A proline in a loop of the target sits amid a cluster of leucines and phenylalanines, forming an oily patch with lysines off to one side. The target is a bacterial protein of the polyketide cyclase/dehydrase and lipid transport family, and the binder is an 81-residue minibinder with three helices.

Target sequence: MLIIKHTLETTATPTQIWQVWQDVENWNSWDHGTEFSRLDGPFQTGTSGCLKPIEGPLLKTLLTHVEPFKMFVQEAKLFLARAVMTHSMTQIAGKTQITFQTEIRGPLAFLFACLLGHSIKKKIPIEMEEMLKKAKTLE

Starting binder: SPLEEYARPLANPEVRKILAIMSDIDDKIDAVDDKLAEDGVSKKDRARLEAEKAGLQAEFAKEEAEFQVLKARVFAEIRAQ

Modelled complex:
């Protein structure tokens, strides 16, 4: 079972961060591995969508958990596998702690973990830093 | 390479067969989800589609459990060689 997790502290507020997270159509402005992303409805638990990575096929997605200003979980469907991407924030000592986690599940998870694990581990800290830069520009 | 080692079970015919079965079930689940996502699905039709999906998910879980057992056996056979 592969789990990749990275945590940062930031002066960005939960409101600023949530504005960036819920703006799915503009995720490619800070996540440069993504060509485009969309939701088929509101940013809430149960909403399906799609995500096209620059390298790879269009993936069907599902928001499996959304807790405003705290966390959300998005699953992206692979071949007989799924990437479970958790994004959470917690207040600690007046600062916001952000965690991104990716877990690969399913019958072929072991193959996708081998194919993608190094790339995901390298990219997550970069994506988080770029996401926080965007968040800090918002009111 | 680590990828070549992890992919060796896929050459096994029993593994290929059960993955094909799981892929077929997964396609059927996708078709049910497509119907559930349509506008105007009645409460009765939604309940029927959810029940159909649950049945397919149970079939998939059964095959996945068998796949895990088969995968473990095939990996052990490969490592003993």
């Amino acid at each position: 079972m592969l789990i990749i997790k990275h945590t940062l502290e930031t002066t960005a507020t939960p409101t600023q961060i949530w504005q960036v997270w819920q703006d799915v159509e503009n995720w490619n402005s800070w996540d440069h591995g993504t060509e485009f992303s969309r939701l088929d409805g509101p940013f809430q638990t149960g909403t399906s969508g799609c995500l096209k990575p620059i390298e790879g096929p269009l993936l069907k997605t599902l928001l499996t958990h959304v807790e405003p200003f705290k966390m959300f979980v998005q699953e992206a469907k692979l071949f007989l596998a799924r990437a479970v991407m958790t994004h959470s924030m917690t207040q600690i000592a007046g600062k916001t702690q952000i965690t991104f986690q990716t877990e690969i599940r399913g019958p072929l998870a072991f193959l996708f973990a081998c194919l993608l694990g190094h790339s995901i581990k390298k990219k997550i800290p970069i994506e988080m830093e770029e996401m926080l830069k965007k968040a800090k520009t918002l009111e | 390479s680590p990828l070549e080692e992890y992919a060796r079970p896929l050459a096994n015919p029993e593994v290929r067969k059960i993955l094909a079965i799981m892929s077929d079930i997964d396609d059927k689940i996708d078709a049910v989800d497509d119907k559930l996502a349509e506008d105007g699905v009645s409460k009765k039709d939604r309940a029927r589609l959810e029940a159909e999906k649950a049945g397919l998910q149970a079939e998939f879980a059964k095959e996945e459990a068998e796949f895990q057992v088969l995968k473990a056996r095939v990996f052990a056979e490969i490592r003993a060689q």

That proline is P107, and the binder initially surrounds it with M22 from helix 2 and F60, E64 and F67 from helix 3. Binder helix 1 lies against the target helix bearing F110, C114 and L115, while aspartates on binder helix 2 pair with target K77 and K60.

Structures and outcomes here are all computed, so a prediction decides each ranking, with nothing measured. Each mutant is built on and compared with the parent, the best design so far.

The mutant L19->F/D26->Y/F67->Y ranks worse than the starting design. In the parent, L19 rests on target L80 and L108, D26 forms a salt bridge with target K77, and F67 covers P107. The mutations add bulk, remove a charge and bring a hydroxyl to an oily surface. Any could be costly, and the mutant has no reliable pose to tell them apart.

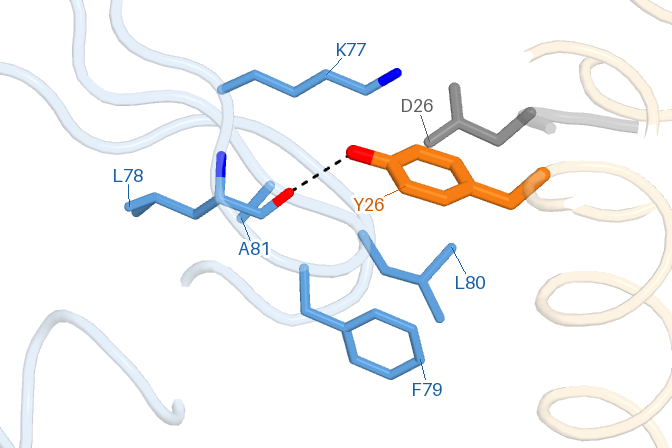
D26->Y near target K77, F79 and L80, with the old side chain in gray, the new one in orange and target residues in blue. Each close-up shows one of several predicted models, with close polar atoms joined by dashes; the text follows the consensus of the predictions, so the two can differ.

A7->T/F67->S is expected to hurt. On helix 1, A7 only grazes target L111, whereas F67 sits against P107. The mutant cannot be placed with confidence. Trading a large ring for a small polar group is the likelier cause, though the threonine may contribute.

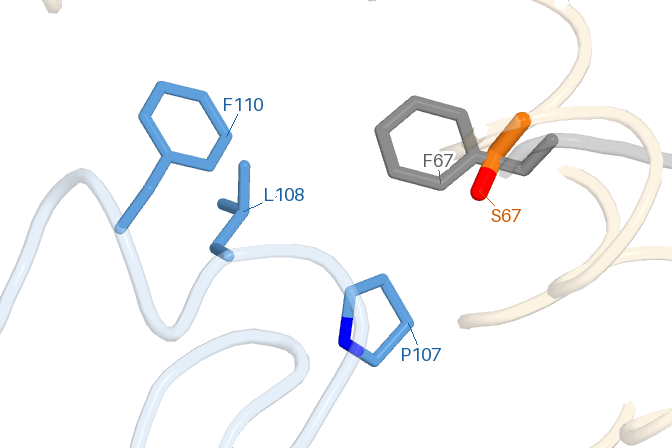
F67->S beside target P107, L108 and F110.

With L3->W/L19->K, the binder is predicted to bind more weakly. Both leucines have nonpolar partners on the target: C114 and L115 for L3, L80 and L108 for L19. No dependable pose emerges, but tryptophan may be too large for the first spot, and lysine would bring a charge into the second.

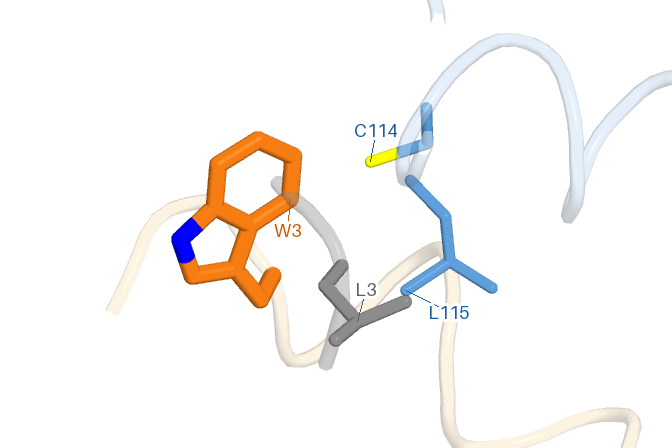
L3->W near target C114 and L115, with the mutant laid onto the parent's pose.

Y6->F/D26->W/F60->V underperforms in silico. It strips the hydroxyl from the ring touching target F110, removes an acid paired with K77, and shrinks the side chain spanning target L80 and P107. The new contacts are too uncertain to read, so no single mutation takes the blame.

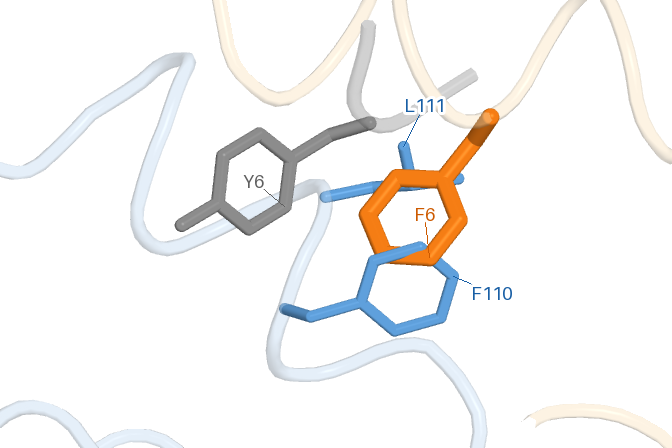
Y6->F near target F110 and L111, with the mutant overlaid on the parent's pose.

K71->R ranks far better and becomes the parent. This helix 3 position leans on target F110 both before and after, and arginine's flat, charged end may lie against an aromatic ring better than lysine's tip does. Contacts also appear elsewhere: binder L3 reaches target L111, and binder L10 and F67 reach target L108. That suggests a closer fit across the patch.

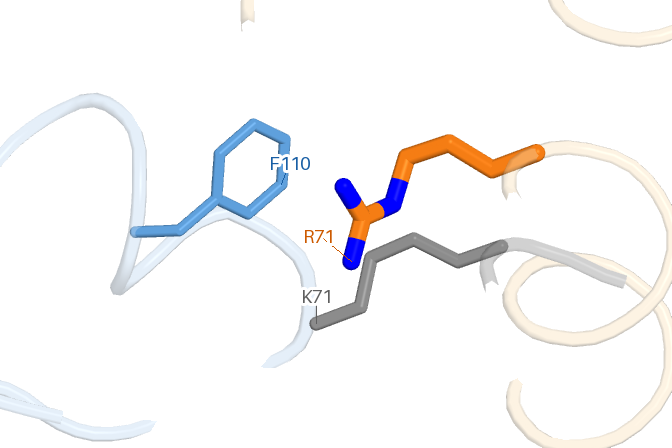
K71->R next to target F110.

M22->W is predicted to bind far worse. In the parent, the flexible methionine fits against target L80 and P107. With tryptophan there is no convincing placement of the binder, plausibly because a rigid double ring needs more room than this spot offers.

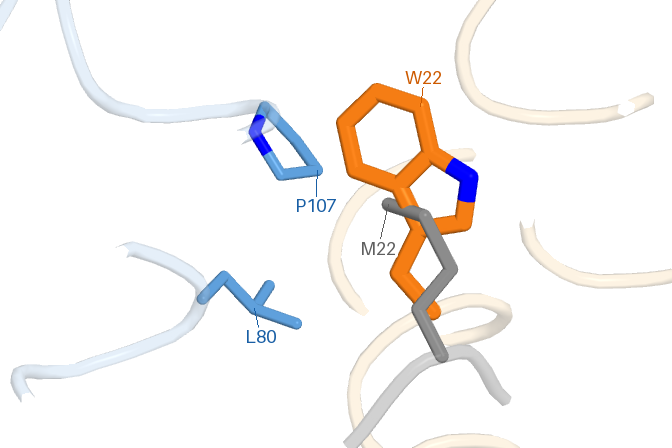
M22->W with target L80 and P107.

L10->F, on helix 1, ranks worse. The leucine touches target L108, and the phenylalanine keeps that contact while extending to L111. However, binder L3 loses its own hold on L111, so the larger ring may gain its contact at a neighbor's expense.

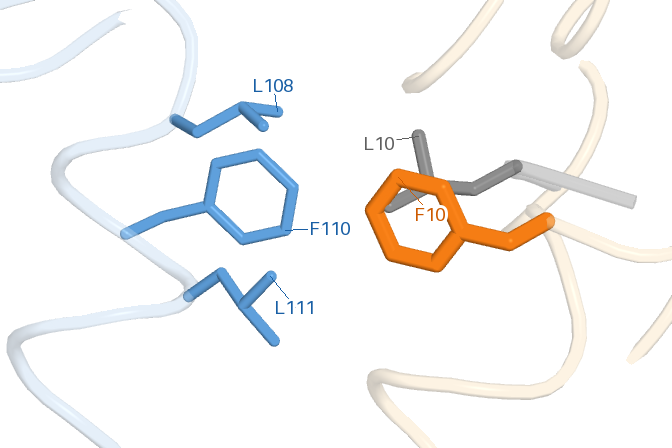
L10->F among target L108, F110 and L111.

E64->M is expected to hurt badly. The glutamate lies against target P107, and methionine might seem a natural partner for that nonpolar ring, yet the mutant has no trustworthy pose. The contacts do not explain why. Perhaps the position needs a side chain that can touch the proline while keeping a polar end in water.

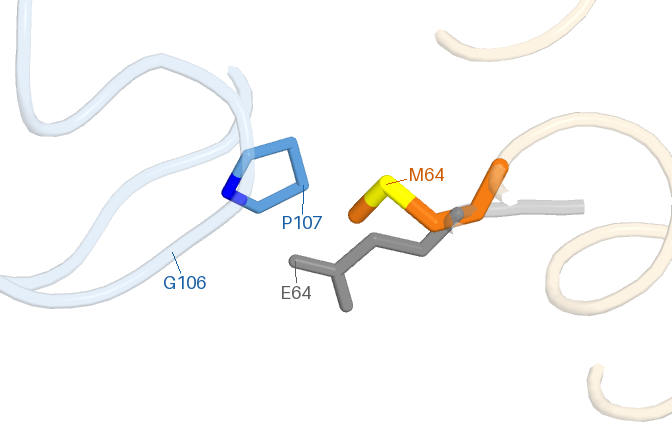
E64->M beside target G106 and P107.

The F67->N/R71->K mutant is predicted to bind far more weakly. The parent's F67 covers target P107 and L108, and its R71 meets F110. Asparagine offers little oily surface, and lysine undoes the earlier arginine mutation. Both may matter, although the predicted complex is too uncertain to show how.

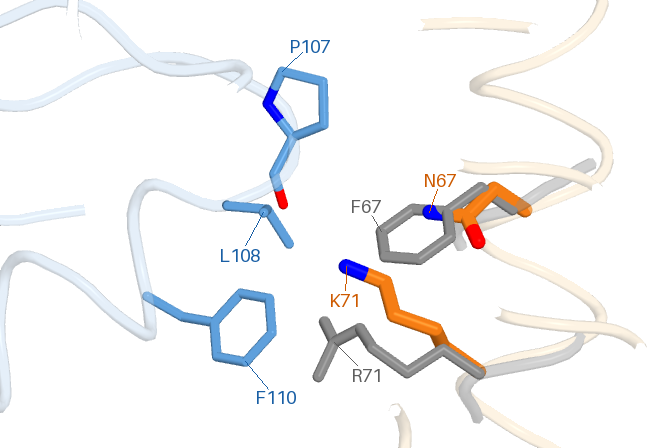
F67->N/R71->K near target P107, L108 and F110, with the mutant laid onto the parent's pose.

M22->L/E64->D outperforms the parent in silico, and both mutations carry forward. The target partners stay the same: L80 and P107 for L22, and P107 for D64. Each new side chain is shorter but keeps its character, oily at 22 and acidic at 64. That fits the idea that tryptophan is too bulky at one and methionine too nonpolar at the other, though either mutation could account for the gain.

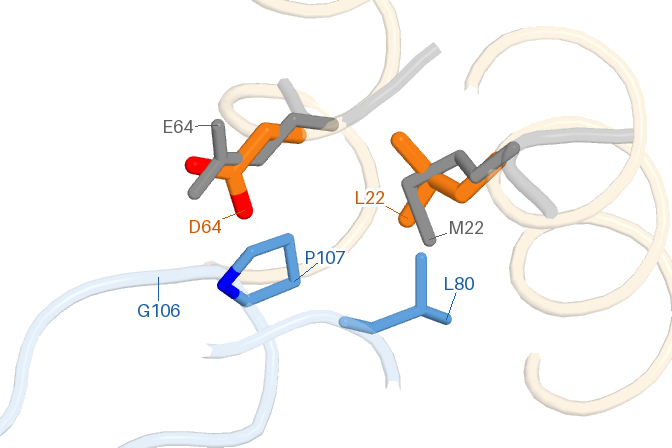
M22->L/E64->D around target L80, G106 and P107.

P2->E/P9->L/N12->R is predicted to bind more tightly, making it the new parent. None of the old residues has a steady contact with the target. Now E2 brushes target C114 and L9 rests on F110, while R12, in a loop, still has no steady partner. Binder Y6 also picks up target L111, and binder L19 regains L80. The added packing may help, as may removing prolines from helix 1, since proline lacks the backbone NH that a helix uses for hydrogen bonding.

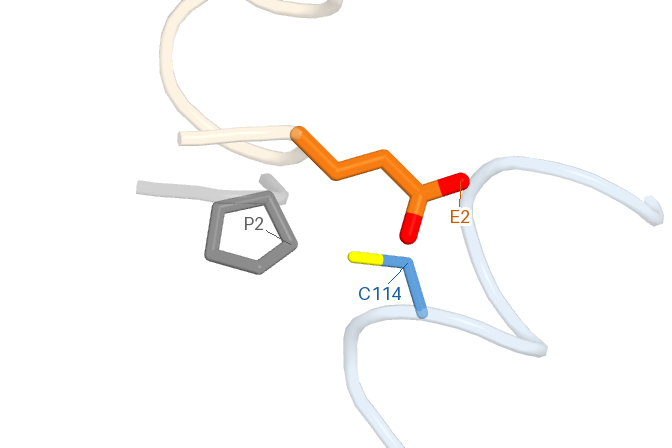
P2->E near target C114.

Y6->I/K44->E ranks about the same, so the parent stays. Isoleucine touches target F110, L111 and C114 just as tyrosine does, and position 44 on helix 3 makes no lasting contact with either charge. Binder L10 loses target L111 without an evident net cost. Position 6 appears to need hydrophobic surface more than a ring.

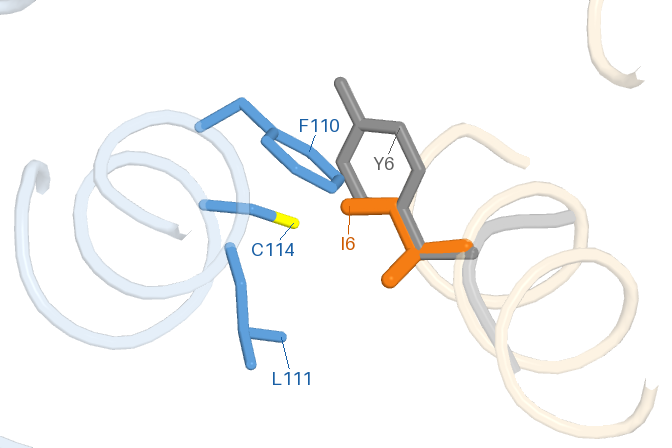
Y6->I against target F110, L111 and C114.

F67->L/R71->P underperforms by a wide margin in silico. Where F67 spans target P107, L108 and F110, leucine reaches only P107. P71 still touches F110, but a proline inside helix 3 is likely to strain it, which could compound the lost packing.

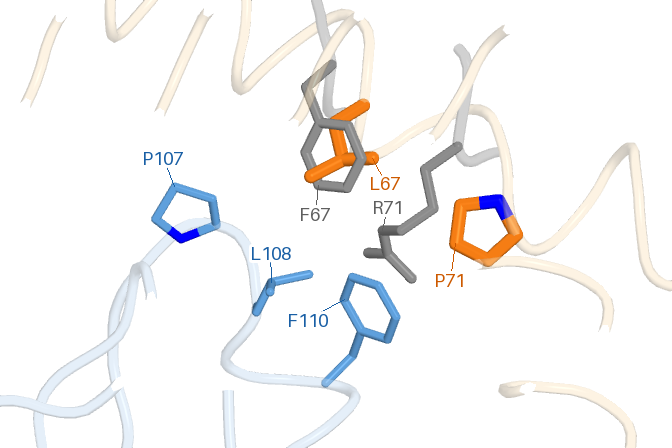
F67->L/R71->P with target P107, L108 and F110.

For D30->E/R71->D, the prediction is weaker binding. The longer acid at 30 switches its salt bridge from target K77 to K60, and binder D34 also pairs with K60. Meanwhile D71 no longer holds target F110, binder L10 loses L111, F67 loses L108, and binder Q68 gives up a hydrogen bond to the P107 backbone. A short acid is probably a poor partner for the F110 ring, though the shifted salt bridge may share the blame.

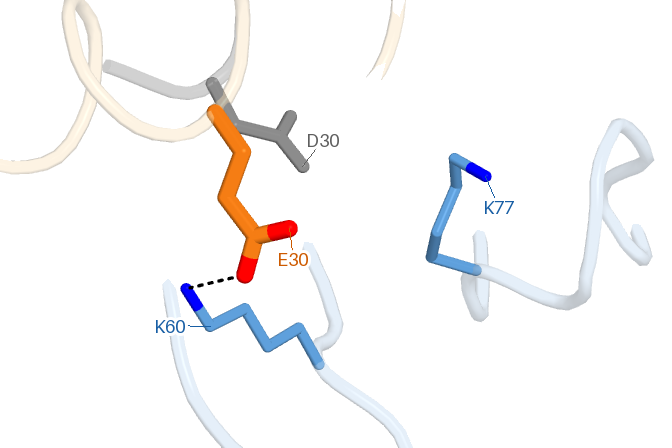
D30->E near target K60 and K77.

A58->E/R71->K leaves the ranking essentially unchanged and is not kept. Position 58 on helix 3 has no steady target contact either way. Lysine still meets target F110, although the L10 contact with L111 and the Q68 hydrogen bond disappear. Given the large earlier gain from K71->R, this is surprising. The mutations kept since then, including L9 beside F110, may make arginine less important, or E58 may offset a loss.

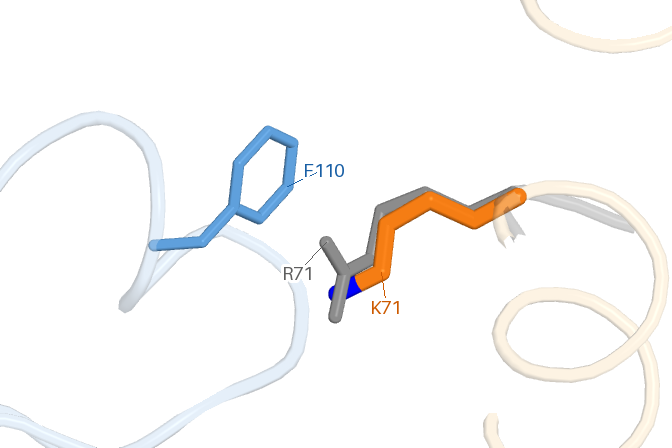
R71->K beside target F110.

F67->L on its own is predicted to bind worse. Leucine again keeps target P107 but loses L108 and F110, and binder L19 slips off target L80. This isolates a cost at position 67: being hydrophobic seems insufficient without the reach of the phenylalanine ring. It also suggests that proline at 71 contributes to the steeper fall of F67->L/R71->P.

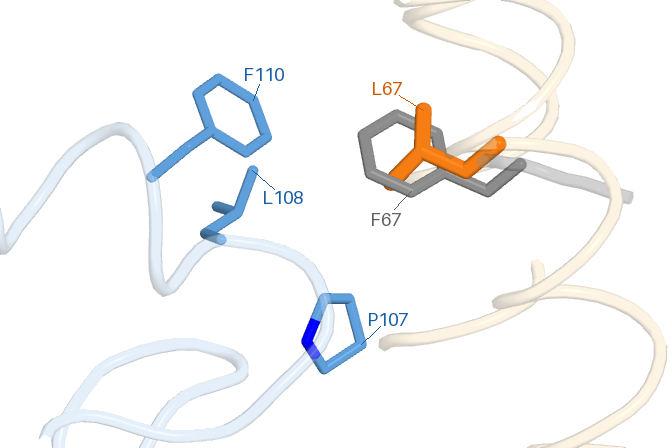
F67->L with target P107, L108 and F110.

The best design overall carries P2->E/P9->L/N12->R/M22->L/E64->D/K71->R. It ranks far better than the start, and its interface is predicted with confidence.

Final binder: SELEEYARLLARPEVRKILAILSDIDDKIDAVDDKLAEDGVSKKDRARLEAEKAGLQAEFAKEDAEFQVLRARVFAEIRAQ

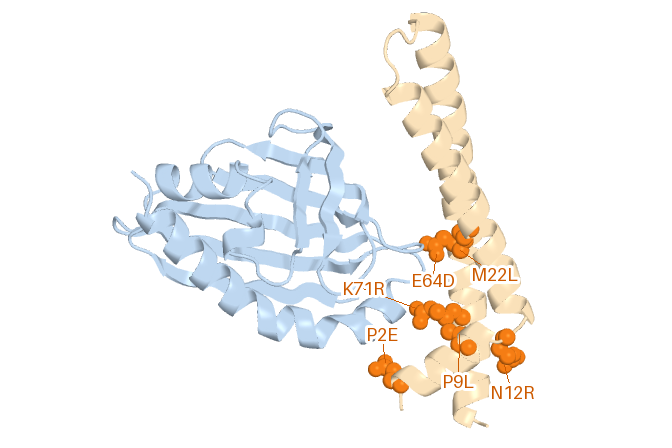
The whole final complex, with the target in pale blue, the binder in pale orange and side chains that differ from the start as orange spheres.

The predictions favor a binder that closely encloses target P107 and its oily neighbors. Binder F67 is central, spanning P107, L108 and F110, and every mutant that replaces it ranks worse. Around it, the favored design has hydrophobic L19, L22 and F60 against target L80, a short acid at 64 beside the proline, and Q68 hydrogen bonding to the proline's backbone.

Along the target helix, the predictions favor hydrophobic side chains at binder positions 3, 6, 9 and 10, with some freedom of shape at 6. Position 71 suits a long, positively charged side chain against F110. Arginine is the safer choice, though lysine keeps pace in one later mutant. Aspartates at 26 and 30 complement target K77, but neither is tested alone.

The changes to avoid are large rings at 10 and 22, methionine at 64, a smaller side chain at 67, and probably proline or aspartate at 71. On this oily site, the predictions reward a good fit at each position more than added bulk or hydrophobicity.